Researcher: The target is thioredoxin from Ligilactobacillus: MAVNLTAKNFETETQDGLVMVDFWADWCQPCKMLNPILEQLEDEFGNQIKFAKVDVEKQMELAEKFGIQNIPAQILFIDGQAKEKVTGYKPKAQFEKYLTKKIADYQAED

The starting antibody Fv, numbered sequentially along each chain, is: VH: QVQLQQSGAELVKPGASVKLSCKASGYDFTLYAIYWVKQRPGQGLEWIGEIMPESGFTNFNEKFKSKATLTVDKSSSTAYMQLSSLTSEDSAVYYCTRDDVLDYWGQGTLVTVSA VL: DIQMTQSPASLSVSVGETVTITCRASENIYNWLAWYQQKQGKSPQLLVYAASKLADGVPSRFSGSGSGTQYSLKINSLQSEDFGSYYCQHALTLPRTFGGGTKLEIK

Co-folded model of the target and the binder:
Amino acid sequence: MAVNLTAKNFETETQDGLVMVDFWADWCQPCKMLNPILEQLEDEFGNQIKFAKVDVEKQMELAEKFGIQNIPAQILFIDGQAKEKVTGYKPKAQFEKYLTKKIADYQAED
Amino acid sequence: QVQLQQSGAELVKPGASVKLSCKASGYDFTLYAIYWVKQRPGQGLEWIGEIMPESGFTNFNEKFKSKATLTVDKSSSTAYMQLSSLTSEDSAVYYCTRDDVLDYWGQGTLVTVSA
Amino acid sequence: DIQMTQSPASLSVSVGETVTITCRASENIYNWLAWYQQKQGKSPQLLVYAASKLADGVPSRFSGSGSGTQYSLKINSLQSEDFGSYYCQHALTLPRTFGGGTKLEIK
């Protein structure tokens, strides 16, 4: 299951490898629409990409730090660095193509 | 200071192609999507599409999918839009913008298609 | 595609008046709505995002409200620099469609 991030564990959980971080809140209906897609992606890619989430209501400082103005939003971290922000609702196939390429690129650099 | 500096005005003939540029500065170019927006004279705004600079992935308004090609050059922090098979309906100001909230806009590039 | 219907298309008003511009989405957009101001000959500028949040530097006389399919931009005590065109836009799904615009003119 996706790791819950707080200001306390954020750096440790995101500093190595590929980490997909989902920014969400309970009141966000589009976040709820996206949840089953993210769960399926974790089932498919969880051995190669860590999936994590930030509750923006409980972690407002993290959301502010990364310029999260709208949710749902995802940030792909690579070895501790925020690389790409994705916002809004996207189809599963788009995420699959995206993540497949990022995994391949990351493994080739090793 | 975040800036999006667009290329200069273009006067082109029908059937030609044109490539517009949008140079970004003052932020991490790879983190934020670049969006393109069309505005015909005296008319509203139309979203053309987006490009994610790190991945190169694009999404388009279906109306523009065969008209516009989006690319980036990460080394120069520059996004490009090529418009093909130009007609008079392509005469417009074209803007580049950043992020889903469109918080920064380029100054616009006027494209005039004239026989 | 989600259609955005904006009204009125134009308004002729005086400085000091209160103006309300409305935007209707063809389906629920869950507050994924922004408002932009465009002055003559300039690029659009973000005023409001997430339906009700003011962008940095926007005067408090501007306010956004609404939910579901119905959204509004209100300008209290209109100033001379507020004349121009206003656009709403949804950002829930693709394509990111705009409303048709509202031109705000001096009476």
């Amino acid at each position: 299951m996706a790791v819950n991030l707080t200001a306390k564990n954020f750096e440790t959980e995101t500093q190595d490898g590929l980490v997909m971080v989902d920014f969400w809140a309970d009141w966000c209906q589009p976040c709820k629409m996206l949840n089953p897609i993210l769960e399926q992606l974790e089932d498919e890619f969880g051995n190669q990409i860590k999936f994590a989430k930030v509750d923006v209501e409980k972690q407002m400082e993290l959301a502010e730090k990364f310029g999260i103005q709208n949710i749902p939003a995802q940030i792909l971290f690579i070895d501790g660095q925020a690389k790409e922000k994705v916002t809004g609702y996207k189809p599963k196939a788009q995420f699959e193509k995206y993540l497949t390429k990022k995994i391949a690129d990351y493994q080739a650099e090793d | 200071q975040v800036q999006l500096q667009q290329s200069g005005a273009e006067l082109v003939k029908p059937g030609a192609s044109v490539k517009l540029s949008c140079k970004a500065s003052g932020y991490d170019f790879t983190l934020y999507a670049i969006y393109w927006v069309k505005q015909r004279p005296g008319q509203g705004l139309e979203w053309i599409g987006e490009i994610m600079p790190e991945s190169g992935f694009t999404n388009f308004n279906e109306k523009f999918k065969s008209k516009a090609t989006l690319t980036v050059d990460k080394s120069s922090s520059t996004a490009y839009m090529q418009l093909s098979s130009l007609t008079s309906e392509d005469s417009a100001v074209y803007y580049c913008t950043r992020d889903d909230v469109l918080d920064y806009w380029g100054q616009g590039t006027l494209v005039t298609v004239s026989a | 595609d989600i259609q955005m219907t904006q009204s009125p298309a134009s308004l002729s008003v005086s400085v000091g008046e209160t103006v309300t511009i409305t935007c209707r989405a063809s389906e629920n957009i869950y507050n994924w709505l922004a408002w932009y101001q465009q002055k003559q000959g300039k690029s659009p500028q973000l005023l409001v995002y997430a339906a009700s949040k003011l962008a940095d530097g926007v005067p408090s006389r501007f306010s956004g409200s609404g939910s579901g399919t119905q959204y509004s931009l209100k300008i209290n005590s209109l100033q001379s620099e507020d004349f121009g065109s206003y656009y709403c836009q949804h950002a829930l799904t693709l394509p990111r469609t705009f409303g048709g615009g509202t031109k705000l003119e001096i009476k």

Modeller: Every effect described here comes from a prediction of the complex, so structures and outcomes alike are computed rather than measured.

Researcher: The first step is light L94M, in CDR-L3, where the leucine only grazes target K90. How would it change the interaction?

Modeller: It likely wouldn't, so the starting design remains the current lead. Methionine also just brushes K90, and the exact hydrophobic side chain seems to matter little.

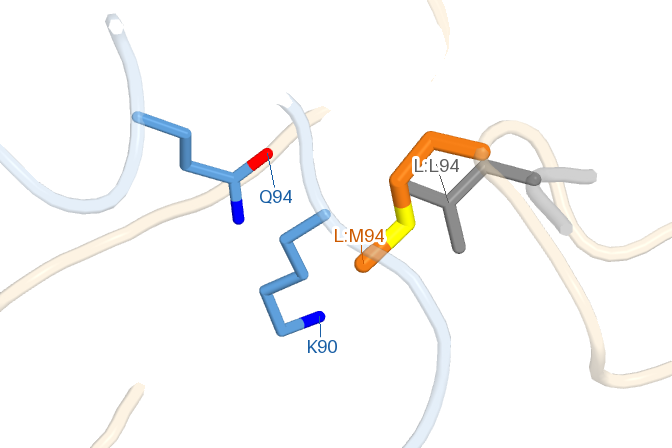
Light L94M near target K90 and Q94, with the old side chain gray, the new one orange and target residues blue. Each close-up shows one of several predicted models, with close polar atoms joined by dashes; the description keeps to bonds found in a majority of the models.

Researcher: Light L92, in the same loop, rests against target P30 and shares a backbone hydrogen bond with Y89. What happens to affinity with L92V?

Modeller: Predicted affinity falls sharply, and no reliable binding arrangement emerges. Valine is shorter and branches next to the backbone, so it may miss P30 or disturb that bond.

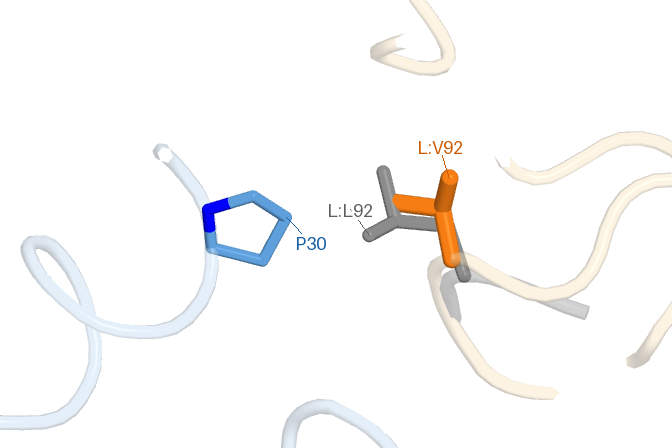
Light L92V, overlaid on the earlier pose, beside target P30.

Researcher: Heavy E54, in CDR-H2, packs and hydrogen-bonds with target E84 and forms a salt bridge with K102. Heavy D100, in CDR-H3, packs and hydrogen-bonds with target T87. Is E54Q+D100V likely to be harmful?

Modeller: Yes, likely very harmful, leaving the docking uncertain. Glutamine cannot form the salt bridge, nor valine a side-chain hydrogen bond, but their effects cannot be separated.

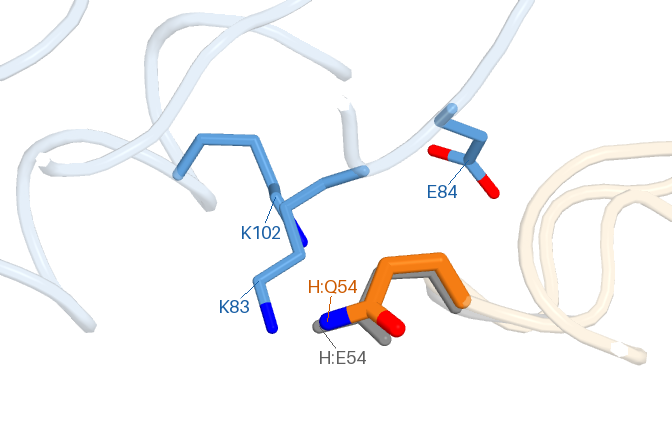
Heavy E54Q, overlaid on the earlier pose, with target K83, E84 and K102.

Researcher: Light A50, in CDR-L2, sits just within reach of target Q69 and N70. Tighter or looser binding after A50E?

Modeller: Much looser, by prediction, with no dependable placement on the target. Glutamate may crowd this target loop or bury a charge without a partner.

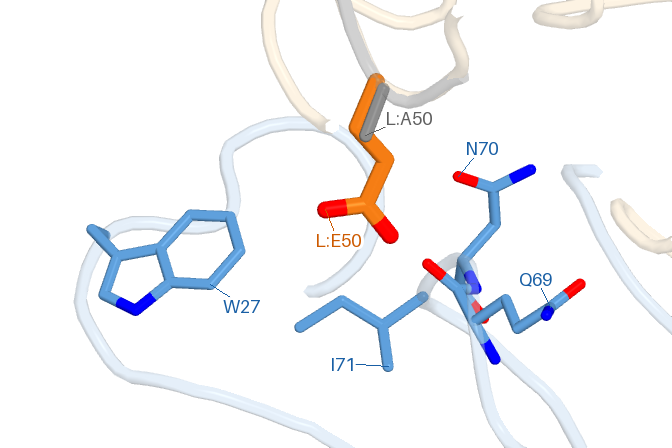
Light A50E, overlaid on the earlier pose, near target Q69, N70 and I71.

Researcher: Heavy S55 hydrogen-bonds to target E84 through both backbone and side chain, and touches Y98. Light Y30, in CDR-L1, lies against target Q29 and P30. Would heavy S55R+light Y30G raise or lower binding relative to the current lead?

Modeller: Lower it greatly, most likely, and the complex is poorly defined. Arginine brings bulk and positive charge near target lysines, while glycine removes a whole packing ring. Either could be responsible.

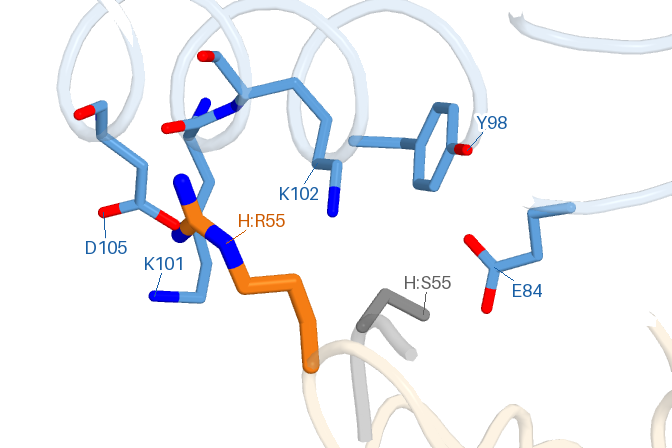
Heavy S55R, overlaid on the earlier pose, among target E84, Y98, K101 and K102.

Researcher: Could heavy S55G alone, at that serine bonded to target E84, boost binding?

Modeller: No, it likely reduces binding severely, again without a trustworthy structure. Glycine gives up the hydroxyl and makes the loop more flexible, and both may matter.

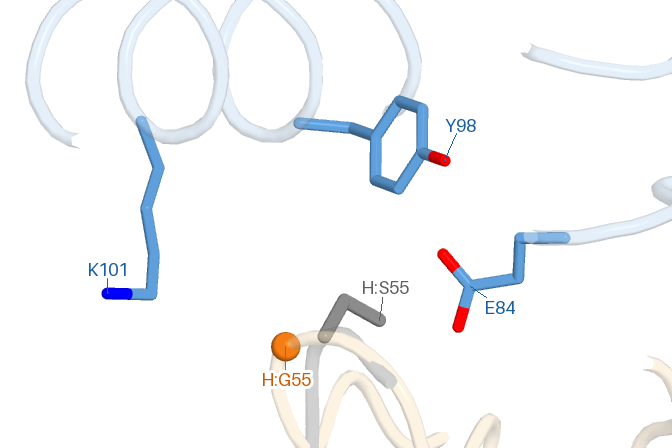
Heavy S55G, overlaid on the earlier pose, with target E84, Y98 and K101.

Researcher: Heavy F57, also in CDR-H2, leans on K97 and Y98 in a target helix. How would F57R change the interaction?

Modeller: It is predicted to weaken it greatly, with no convincing fit. The ring probably suits the tyrosine and the lysine's hydrocarbon stem, whereas arginine would bring like charges together.

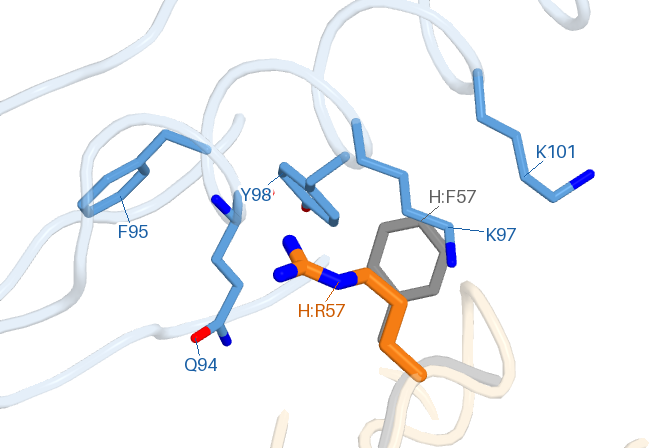
Heavy F57R, overlaid on the earlier pose, facing target K97, Y98 and K101.

Researcher: Back to heavy E54, which contacts target E84 and pairs with K102. What happens to affinity with E54D?

Modeller: Predicted affinity rises, and this becomes the current lead. Aspartate keeps the salt bridge and its backbone's bond to E84, and adds packing on target K83. The shorter acid may seat the loop better, although it sits near E84's like charge and heavy D100 loses its bond to target T87.

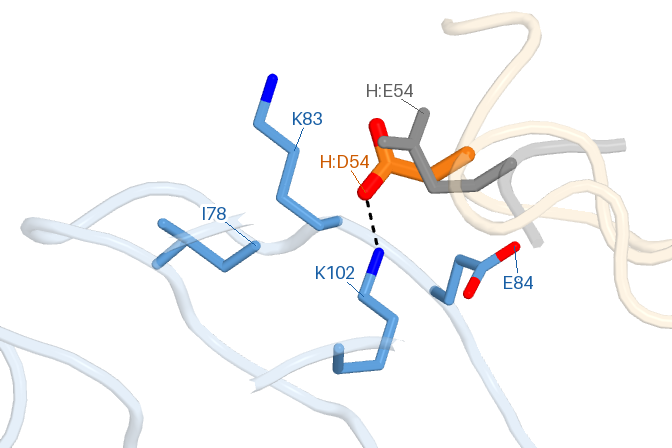
Heavy E54D with target K83, E84 and K102.

Researcher: Heavy T30, in CDR-H1, hydrogen-bonds to the backbone of target K83, and heavy D54 now holds the bridge to K102. Is T30D+D54S likely to be harmful?

Modeller: Yes, likely very harmful. The new aspartate only skims target K83 and E84, without threonine's bond. The serine keeps hold of E84 but loses K83 and the salt bridge. Either loss could explain the drop.

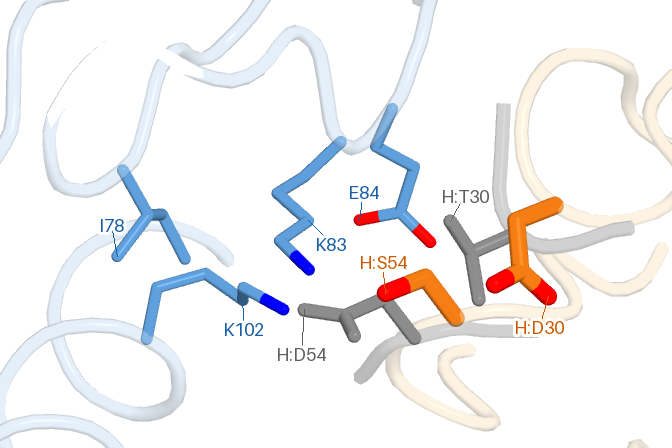
Heavy T30D+D54S near target K83, E84 and K102.

Researcher: Heavy T30 still bonds to target K83, while heavy S55 bonds to E84 and K101 and packs against Y98 and K102. Tighter or looser after T30S+S55A?

Modeller: Far looser, as modelled. Serine at 30 loses the bond despite having a hydroxyl. Alanine retains only its backbone bond to E84 and contact with Y98. Precisely placed hydroxyls may matter, though neither swap is isolated.

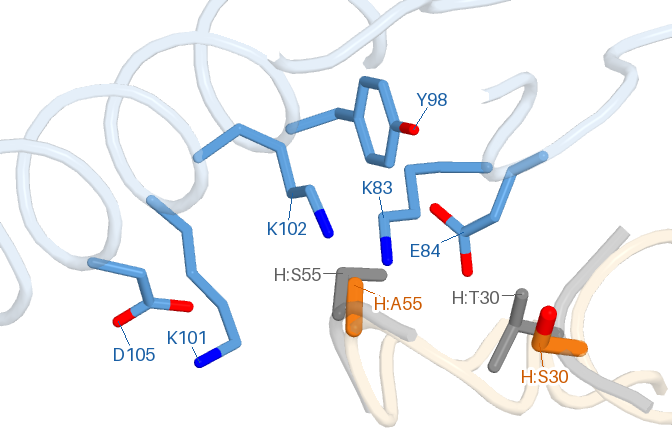
Heavy T30S+S55A with target K83, E84, Y98 and K101.

Researcher: Would heavy S55N, replacing the serine between target E84 and the Y98 helix, raise or lower binding?

Modeller: Lower it steeply, most likely, with no settled binding mode. Asparagine can hydrogen-bond but is larger. Together with glycine's result, this suggests that the site needs both serine's size and its hydroxyl.

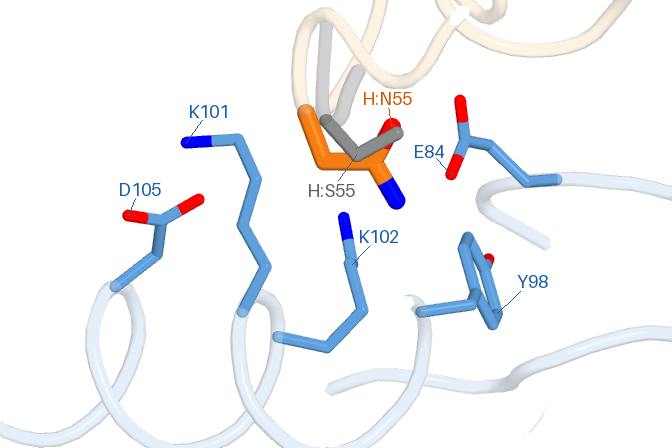
Heavy S55N, overlaid on the earlier pose, among target E84, Y98, K101 and K102.

Researcher: Heavy M52, in CDR-H2, nestles against target E84 and Y98. Could M52F boost binding?

Modeller: No, it likely cuts binding drastically, and the antibody's position becomes uncertain. A rigid ring may not follow a space that flexible methionine can fill.

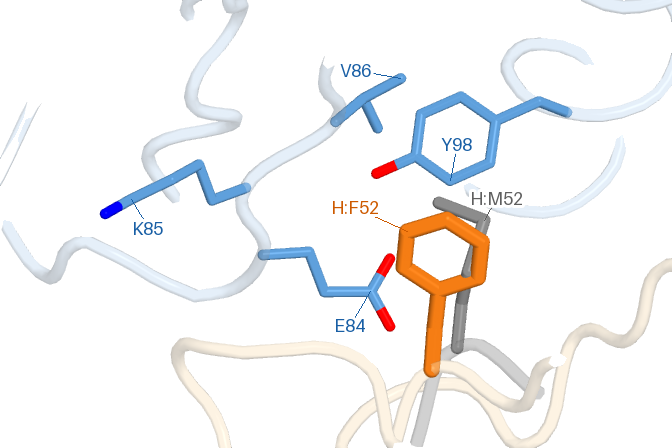
Heavy M52F near target E84, V86 and Y98.

Researcher: Light W32, in CDR-L1, covers target N70, I71, P72, T87 and G88, and hydrogen-bonds to the I71 backbone. Light L92 now packs on target P30 and Y89. How would W32Q+L92F change the interaction?

Modeller: It is predicted to strengthen it greatly, and the pair joins heavy E54D in the current lead. Glutamine gives up tryptophan's broad packing but keeps the I71 bond, adds one to N70 and touches P30. Phenylalanine keeps leucine's contacts, including the backbone bond to Y89, and heavy L31 now reaches target I75. The slimmer amide may suit this loop's polar groups while leaving room for the ring, but neither swap can take the credit alone.

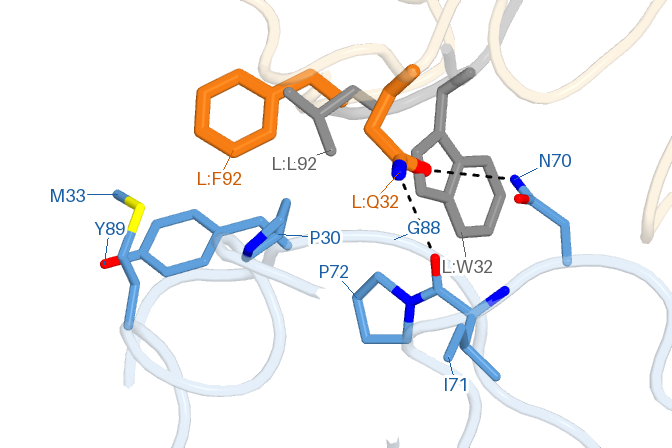
Light W32Q+L92F with target P30, N70, I71 and Y89.

Researcher: Heavy M52 still lies against target E84 and Y98. What happens to affinity with M52Y?

Modeller: Predicted affinity falls. Tyrosine keeps E84 but trades Y98 for V86. Heavy S55 gains contact with target K102, while heavy L31 leaves I75. As with phenylalanine, a ring seems to fit less well than methionine.

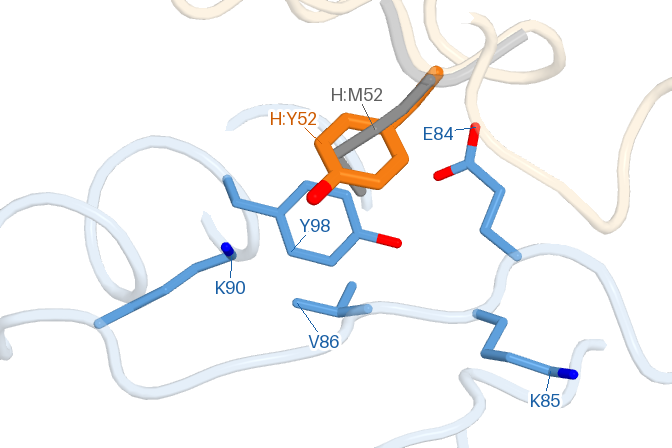
Heavy M52Y near target E84, V86 and Y98.

Researcher: Heavy D54 contacts target E84 and K102, and light K53, in CDR-L2, only brushes target W27. Is heavy D54Y+light K53W likely to be harmful?

Modeller: Yes, likely harmful. Tyrosine packs against target I78, K83 and E84, but the salt bridge and the bond to E84 disappear. Heavy T30 and S55 lose their bonds to target K83 and K101, and tryptophan finds no lasting contact. Packing probably fails to repay the lost polar contacts, though the light swap may contribute.

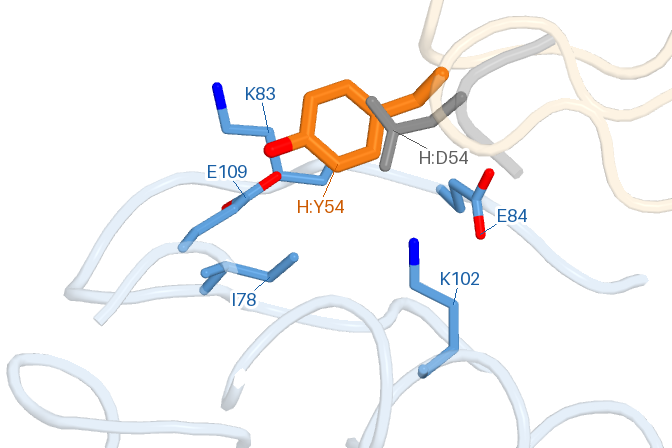
Heavy D54Y with target I78, K83, E84 and K102.

Researcher: Heavy D100 now makes only glancing contact with target N70 and T87. Tighter or looser after D100Q?

Modeller: Looser, by prediction. Glutamine bonds to the N70 backbone and heavy Y32 gains a bond to target K85, while heavy L31 slips off I75. These contacts don't readily explain the decline.

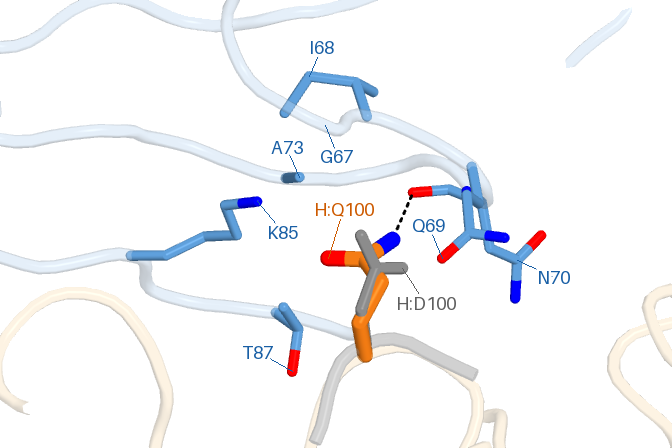
Heavy D100Q near target N70, K85 and T87.

Researcher: Light Y30 now spans target Q29, P30 and M33. Would Y30L raise or lower binding relative to the current lead?

Modeller: Lower it substantially, most likely. Leucine keeps Q29 and P30 but misses M33. Light Q32 also loses its bond to target I71, and light T93 its contact with Y89, so tyrosine's reach may help position the surrounding loops.

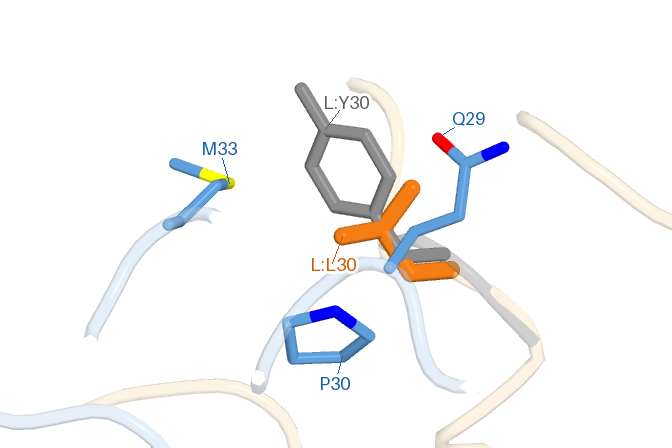
Light Y30L against target Q29, P30 and M33.

Researcher: Heavy L31, in CDR-H1, packs against target I75, A82 and E84 and shares a backbone hydrogen bond with K85. Could L31F boost binding?

Modeller: No, binding likely stays level, so the swap is not kept. Phenylalanine preserves those contacts and adds packing on target F66 and K85, but heavy T30 loses its bond to K83, perhaps cancelling the gain.

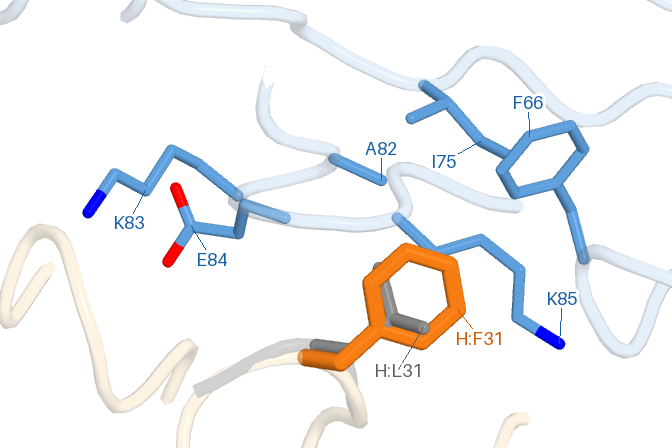
Heavy L31F among target F66, I75, A82 and K85.

Researcher: Which design comes out best overall?

Modeller: The one carrying heavy E54D and light W32Q+L92F. It is predicted to bind far better than the start, with a confidently modelled interface: VH: QVQLQQSGAELVKPGASVKLSCKASGYDFTLYAIYWVKQRPGQGLEWIGEIMPDSGFTNFNEKFKSKATLTVDKSSSTAYMQLSSLTSEDSAVYYCTRDDVLDYWGQGTLVTVSA VL: DIQMTQSPASLSVSVGETVTITCRASENIYNQLAWYQQKQGKSPQLLVYAASKLADGVPSRFSGSGSGTQYSLKINSLQSEDFGSYYCQHAFTLPRTFGGGTKLEIK

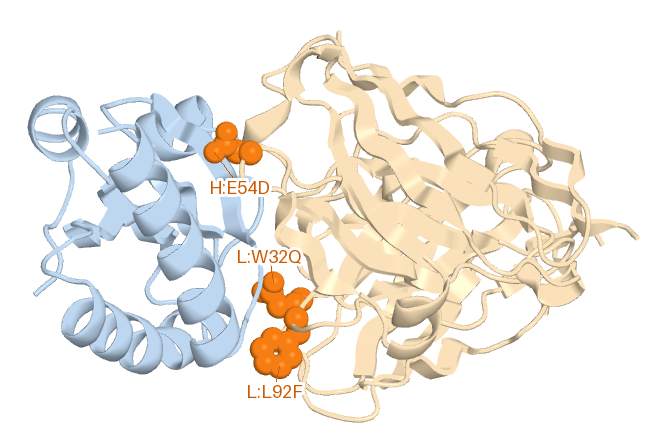
The whole final complex, with the target pale blue, the binder pale orange and side chains that differ from the start as orange spheres.

Researcher: What does this target want from a binder?

Modeller: Along the target's K83 to K85 strand and the neighbouring helix, the predictions favor a close, precise fit. Heavy T30 bonds to the strand's backbone, and heavy 31 takes either leucine or phenylalanine. They favor flexible methionine at heavy 52, a short acid at 54 facing target K102, serine at 55 bonding to E84, and phenylalanine at 57 against K97 and Y98.

On the light side, they favor tyrosine at 30 over target P30 and M33, a small residue at 50, and glutamine at 32 bonding to N70 and I71, together with phenylalanine at 92 against P30 and Y89.

They disfavor rings at heavy 52, replacing the serine at heavy 55, arginine at heavy 57, glutamine at heavy 100, glutamate at light 50, and shorter side chains at light 30 or 92. Removing the acid at heavy 54 also looks costly, though it only occurs in paired swaps. Added contacts offer little predicted benefit when established ones nearby are lost.